# Side chains at the interface of a minibinder and a cyclophilin-like protein

The target is a cyclophilin-like domain-containing protein from Bacillaceae.

Target sequence: MQDTRIKLEFNGHTVIVKMYDHPTSRDFIERLPLSLPFKDYANNEKISVLEEPLTVKDAPAGSKPSAGDLAYFSPWGNLALFYGDYDFSPGLILLGKMEEGGEHIKNMQDETIVRLEKMN

Starting minibinder sequence: NNGRLVVVMVRVEFEDPSRVDLSELPEEVHDDFREAIREALEEVLATHYASSSGRYENGDYIVEVHMRRIYGKDKATVTVKVRFKGEEDLQ

Computed backbone of the complex, before any changes:
């Protein structure tokens, strides 16, 4: 599936993410829809641990995240919504990039439930 | 197929990583875990990477440590995993 988008909904906000096309992102998309609690990590990202790990087949050794990235940190098994940049992170796999609504991520309160689903 | 898996998440201070609380893990693995944490921390400090890992394996278990720096602080968050080979009682 080329050109796949998902939406994240929380507190009346909508965030649109353009997904990359690789084994890890496809595995994640196939699990949607999901409703997950997010919490802040390091004043730079919001994270939620998945119940089952995503595949890391063909994934790079790591990635350097930027604000607006949706990513997966395989050693802990968590999704990450970045609202700041950070250093190169071994084990981090970029899944997609926020195209709209990313400004709402930073002020999300801990334990906010985010609904993630494919767009029509 | 590994045996029993024990997973904990702890905070580790860069200045004194030997004081990490591993009480949820069996005492038999504590020394190997502290060493794996020390190595992972030294790697992060030497490389400027945001994360690192350490691993130790013997005939009885596999110890894995995965850590991430906490931006702007002298701390890291560490996930500690032990897979016991065969069946082990970890209550």
């Amino acid at each position: 599936m080329q050109d796949t988008r998902i939406k994240l909904e929380f507190n009346g906000h909508t965030v649109i993410v353009k997904m990359y096309d690789h084994p890890t992102s496809r595995d994640f998309i196939e699990r949607l829809p999901l409703s997950l609690p997010f919490k802040d990590y390091a004043n730079n990202e919001k994270i939620s641990v998945l119940e089952e790990p995503l595949t890391v087949k063909d994934a790079p050794a790591g990635s350097k995240p930027s604000a607006g990235d949706l990513a997966y940190f395989s050693p802990w098994g968590n999704l990450a919504l970045f609202y700041g940049d950070y250093d190169f992170s071994p084990g981090l796999i970029l899944l997609g990039k926020m195209e709209e609504g990313g400004e709402h991520i930073k002020n999300m309160q801990d334990e906010t439930i985010v609904r993630l689903e494919k767009m029509n | 197929n590994n045996g029993r898996l024990v997973v904990v998440m702890v905070r580790v201070e860069f200045e004194d990583p030997s004081r990490v609380d591993l009480s949820e893990l069996p005492e038999e693995v504590h020394d190997d875990f502290r060493e794996a944490i020390r190595e992972a921390l030294e790697e992060v400090l030497a490389t400027h990477y945001a994360s690192s890992s350490g691993r130790y394996e013997n005939g009885d278990y596999i110890v894995e440590v995965h850590m991430r720096r906490i931006y702007g602080k002298d701390k890291a968050t560490v996930t500690v995993k032990v897979r016991f080979k065969g069946e082990e009682d970890l209550q």

Every structure here is a prediction, and every effect on binding comes from a computed score rather than an experiment.

## Around the target's Y41 and A42

The binder's I70 sits in a loop and rests against the target's A42. What happens with a swap of I to R at position 70?

Result: A large predicted loss, so the starting design remains the parent sequence, on which the next mutant is built. The mutant cannot be placed reliably on the target. A long, charged side chain may fit poorly beside the small, nonpolar A42.

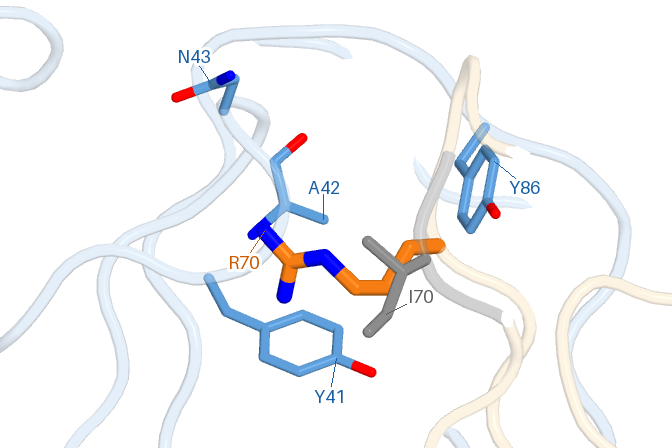
I to R at position 70, overlaid on the parent's pose, with the old side chain gray, the new one orange, and target residues Y41, A42, N43 and Y86 blue. The close-ups each come from a single predicted structure, whose polar contacts are dashed; the description keeps to bonds found in a majority of the models.

On the binder's third strand, R68 lies against the target's Y41, F73 and W76 and forms a salt bridge with its E45. How does R to V at position 68 fare?

Result: Predicted affinity decreases sharply, and no dependable binding arrangement emerges. Valine is probably too short to span the aromatic rings, and it has no charge to offer E45.

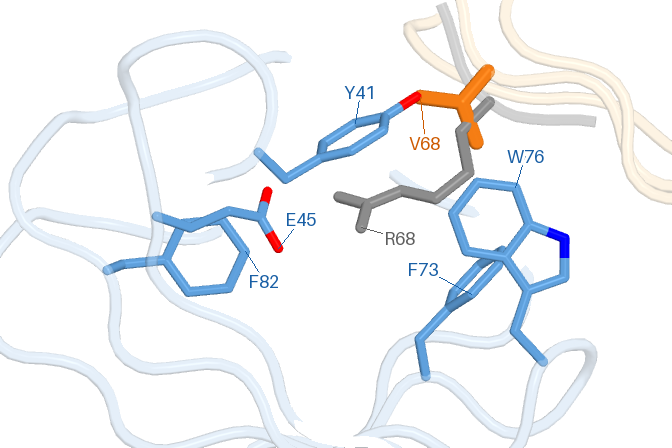
R to V at position 68, overlaid on the parent's pose among target residues Y41, E45, F73 and W76.

T77, on the binder's fourth strand, hydrogen bonds to the target's Y41 and touches both Y41 and W76. What follows from T to D at position 77?

Result: A large predicted gain, and this mutant becomes the parent sequence. D77 has the same partners, while the binder's R68 loses a backbone hydrogen bond to Y41, so the contacts alone do not explain the gain. Possibly a carboxylate accepts a stronger hydrogen bond from the tyrosine hydroxyl.

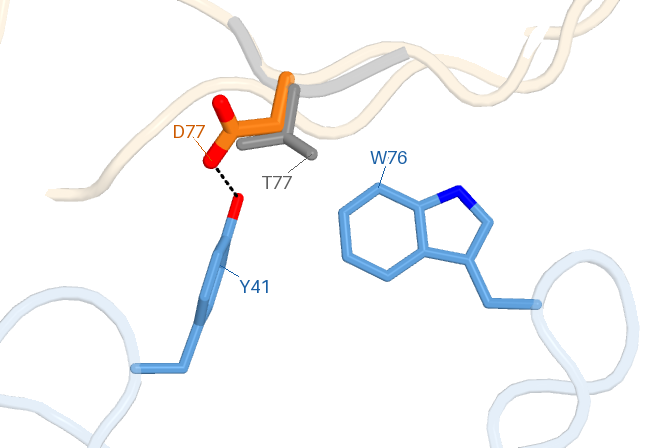
T to D at position 77, with target residues Y41 and W76.

## The target's prolines and neighboring rings

The binder's H66, on the third strand, touches the target's P75 and now has a backbone hydrogen bond with W76. What does H to V at position 66 do?

Result: The mutant is inferior by the score. V66 touches the target's F73 and P75 but lacks the bond to W76, and the binder's Y71 loses a backbone hydrogen bond to the target's Y86. A flat ring may suit the proline better than a branched side chain does.

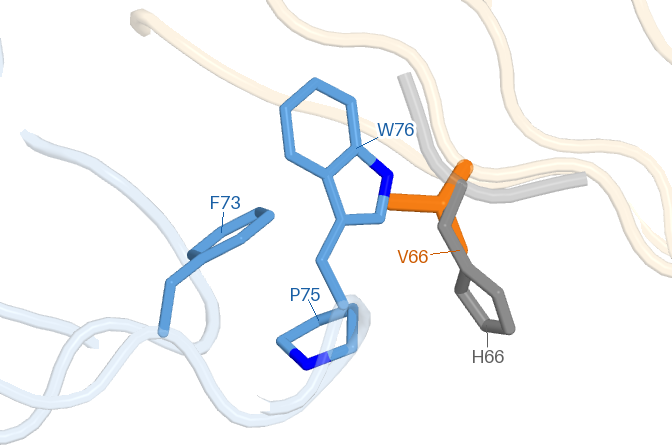
H to V at position 66, with target residues F73, P75 and W76.

In a binder loop, Y49 leans on the target's F88 and P90. How does the interface respond to Y to V at position 49?

Result: Predicted affinity decreases. V49 keeps P90 but loses F88, and the backbone bond between binder Y71 and target Y86 also goes. Valine may lack both the reach and the polar tip that this site favors.

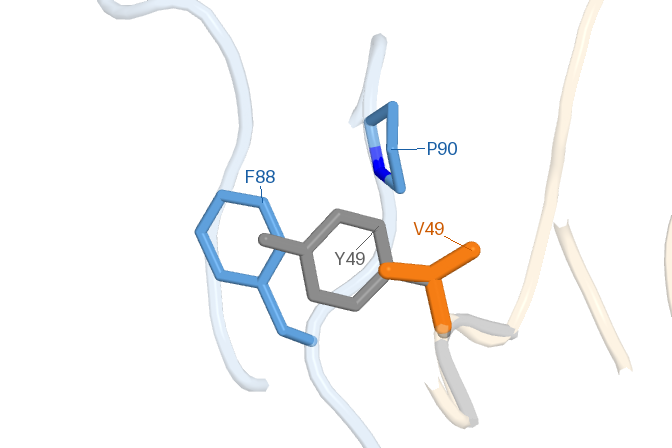
Y to V at position 49, with target residues F88 and P90.

The binder's R68 still pairs with the target's E45 amid Y41, F73 and W76. What comes of R to T at position 68?

Result: A large predicted loss, with the binder's placement left uncertain. A hydroxyl on a short side chain is apparently no substitute for arginine's length and charge.

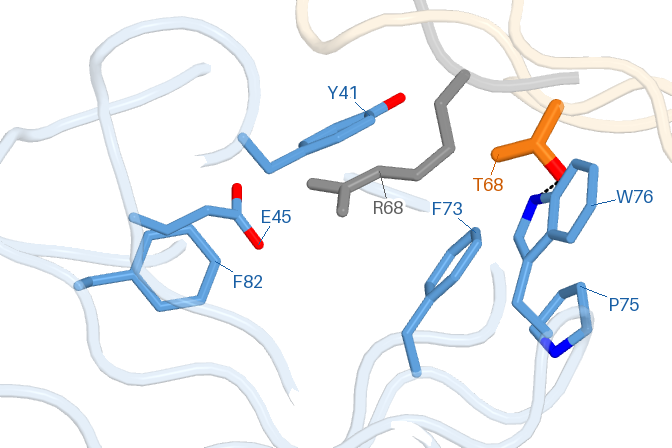
R to T at position 68, with target residues Y41, E45, F73 and W76.

And what of Y to L at position 49, where the binder's tyrosine meets the target's F88 and P90?

Result: This mutant is far inferior by the score. L49 touches both residues, so lost contacts do not account for the drop. Hydrophobic contact alone seems insufficient here, and shape or polarity may matter.

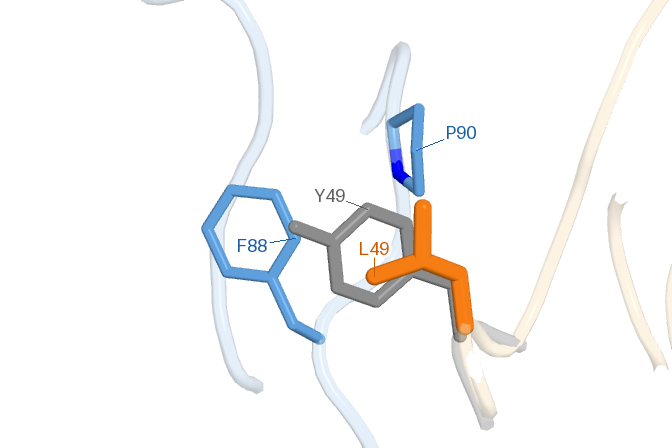
Y to L at position 49, with target residues F88 and P90.

## Along the target's loop from D85 to D87

The binder's loop residue Y71 contacts the target's N44 and Y86, with a backbone hydrogen bond to the latter. What is the effect of Y to K at position 71?

Result: Predicted affinity increases, and K71 joins D77 in the parent sequence. Lysine keeps those contacts and adds hydrogen bonds to the target's N44 and the backbone of D85, although the binder's R69 loses its packing against Y86. The flexible chain probably brings its amino group to acceptors that tyrosine cannot reach.

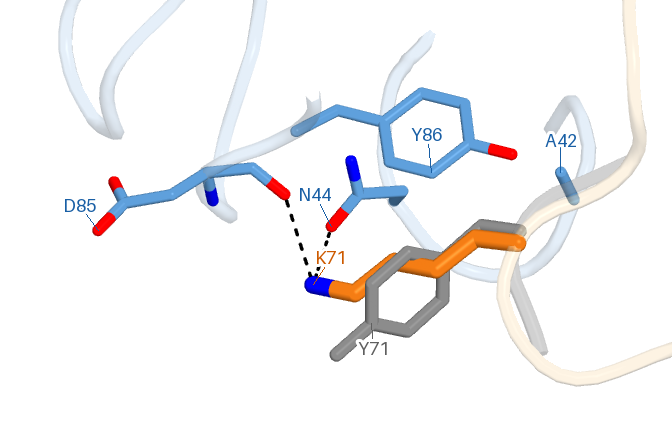
Y to K at position 71, with target residues A42, N44, D85 and Y86.

H48, in a binder loop, only grazes the target's D87. Where does H to K at position 48 leave the design?

Result: Predicted affinity is essentially unchanged, and the swap is not kept. K48 also just brushes D87, presumably too loosely for the opposite charges to help.

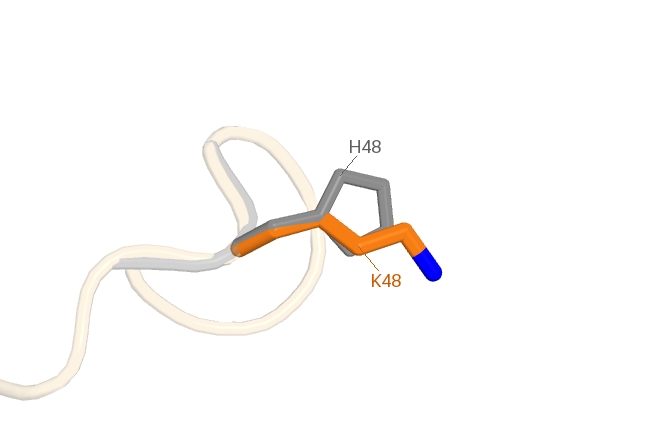
H to K at position 48, with no target residue near enough to draw.

## The aromatic surface from W76 to F88

Consider again the binder's R68, with its salt bridge to the target's E45 and its contacts with Y41, F73 and W76. How does R to Q at position 68 compare?

Result: Predicted affinity decreases steeply, and the modelled complex is unreliable. Glutamine is longer than valine or threonine but still neutral, which suggests that the positive charge matters.

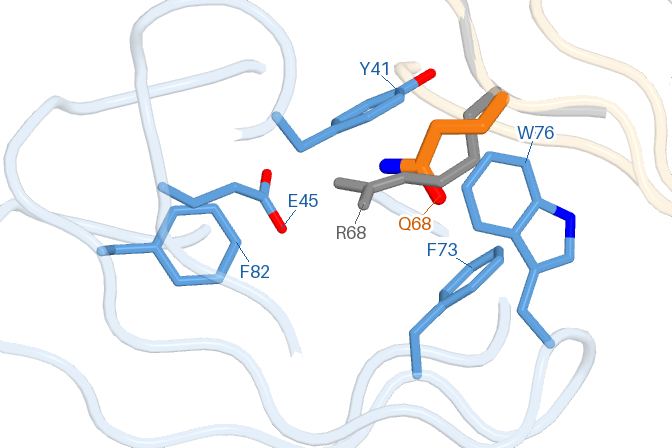
R to Q at position 68, overlaid on the parent's pose among target residues Y41, E45, F73 and W76.

On the fourth strand, the binder's T79 sits against the target's W76. What does T to L at position 79 bring?

Result: The mutant is superior by the score and becomes the parent sequence. L79 has the same partner, and its larger nonpolar side chain probably covers the tryptophan ring more fully.

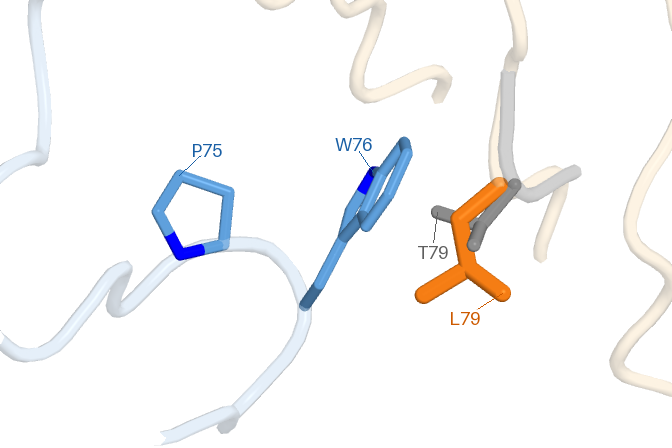
T to L at position 79, with target residues P75 and W76.

The binder's Y49 still rests on the target's F88 and P90. What happens with Y to Q at position 49?

Result: The two designs are about level by the score, and tyrosine stays. Q49 keeps both contacts, so a ring appears unnecessary. Unlike valine and leucine, glutamine and tyrosine both extend to a polar end, which may be what suits this spot.

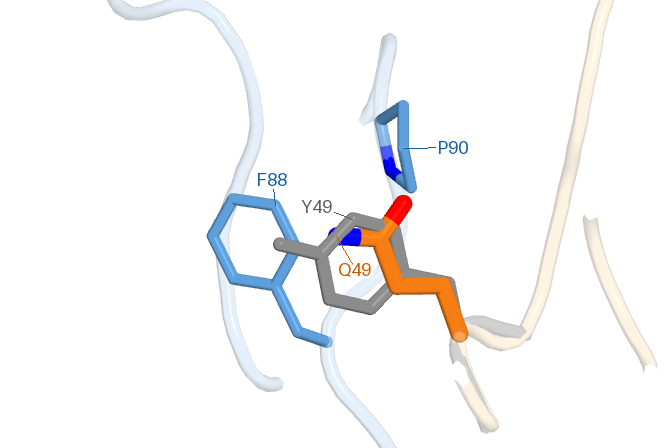
Y to Q at position 49, with target residues F88 and P90.

What should we expect from H to R at position 66, where the binder's histidine touches the target's P75 and shares a backbone hydrogen bond with W76?

Result: A large predicted loss, with no trustworthy placement of the binder. Arginine may be too long for the site, or its charge may be unwelcome near the binder's own R68.

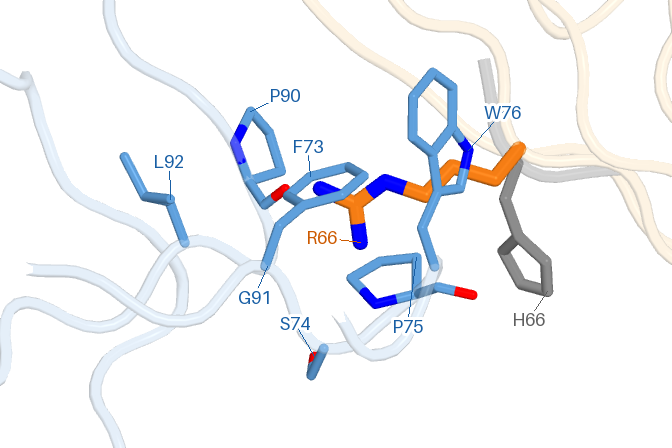
H to R at position 66, overlaid on the parent's pose near target residues F73, P75, W76 and P90.

## Contacts around the target's D87, E45 and P75

The binder's H48 makes only glancing contact with the target's D87. How does H to V at position 48 turn out?

Result: Predicted affinity decreases. V48 skims the target's D87 and F88, while binder A50 loses contact with target S89 and binder R69 loses a hydrogen bond to target Y86. Valine branches close to the backbone and may shift the loop, disturbing its neighbors.

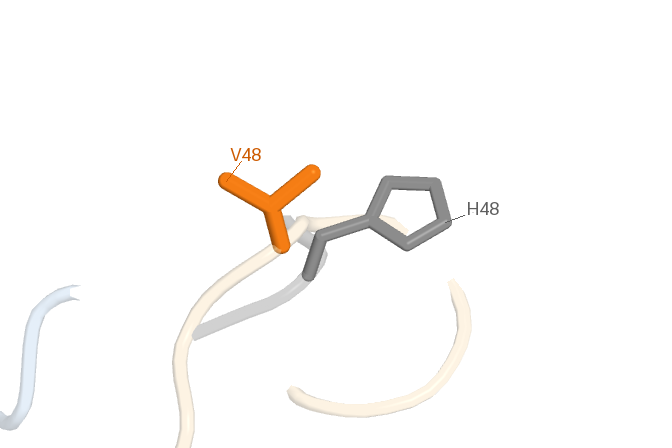
H to V at position 48, with no target residue close enough to show.

What about R to K at position 68, where the binder's arginine bridges to the target's E45 and lies along Y41, F73 and W76?

Result: There is no appreciable predicted change, and the parent sequence keeps arginine. K68 preserves the salt bridge and the aromatic contacts. Set beside valine, threonine and glutamine, this points to a need for a long chain ending in a positive charge.

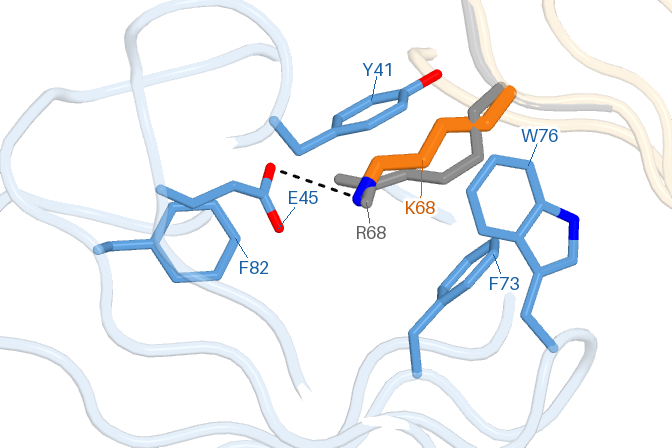
R to K at position 68, with target residues Y41, E45, F73 and W76.

Next along the strand, the binder's R69 hydrogen bonds to the target's Y86 and forms a salt bridge with D87. What does R to H at position 69 do?

Result: Predicted affinity holds about steady, and the swap is not carried forward. H69 keeps the bonds to Y86 but not the salt bridge. Elsewhere, binder I70 gains contact with target A42, binder A50 leaves target S89, and binder K71 loses its backbone bond to Y86. The salt bridge may contribute little, or these changes may offset one another.

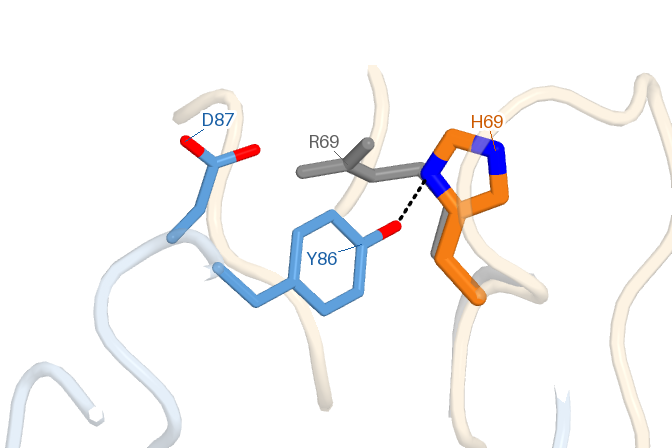
R to H at position 69, with target residues Y86 and D87.

The binder's H66 retains its contact with the target's P75 and its backbone hydrogen bond with W76. How does H to F at position 66 fare?

Result: The mutant roughly ties with the parent sequence by the score, so histidine stays. F66 keeps both interactions. Given the predicted losses with valine and arginine, the useful feature is probably a flat ring against the proline.

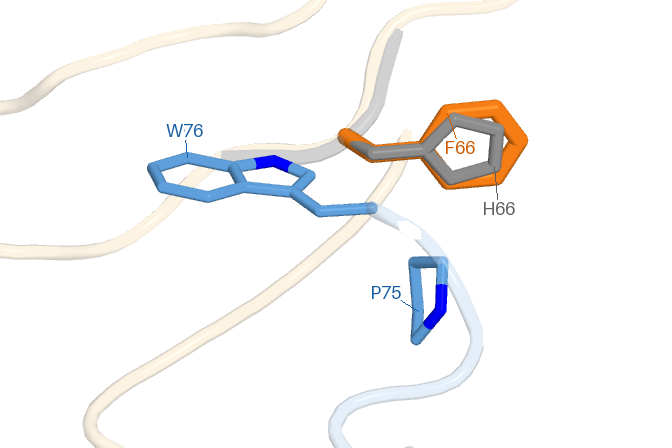
H to F at position 66, with target residues P75 and W76.

## The whole interface

The best design by the score combines T to D at position 77, Y to K at position 71 and T to L at position 79. It shows a large predicted gain over the start, and its interface is modelled with confidence.

Final sequence: NNGRLVVVMVRVEFEDPSRVDLSELPEEVHDDFREAIREALEEVLATHYASSSGRYENGDYIVEVHMRRIKGKDKADVLVKVRFKGEEDLQ

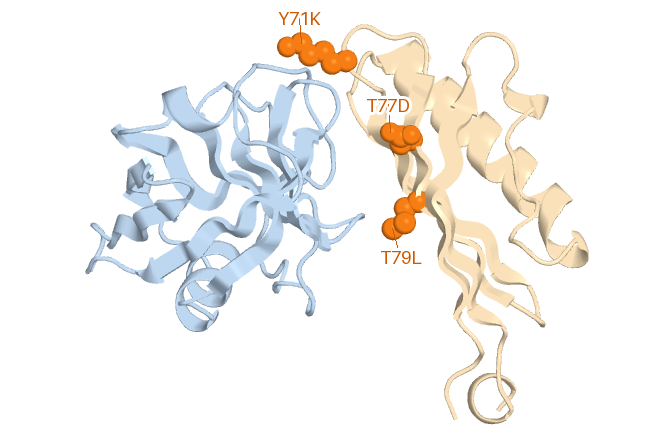
The final complex, with the target pale blue, the binder pale orange, and the side chains that differ from the start as orange spheres.

What does this target want from a binder? The predictions favor arginine or lysine at binder position 68, reaching along the target's Y41, F73 and W76 to E45. Around it, they favor a ring at 66 against the target's P75, aspartate at 77 bonded to its Y41, and leucine at 79 against its W76, which the binder's M9 also touches.

Toward the target's N44 and D85, they favor lysine at 71 as a hydrogen bond donor, while arginine or histidine at 69 can bond to its Y86. Tyrosine or glutamine at 49 suits the target's F88 and P90. The binder's A50 and S51 bond to the backbone of those two residues, though neither is varied here.

The predictions argue against short or neutral side chains at 68, valine or arginine at 66, valine or leucine at 49, arginine at 70, and valine at 48.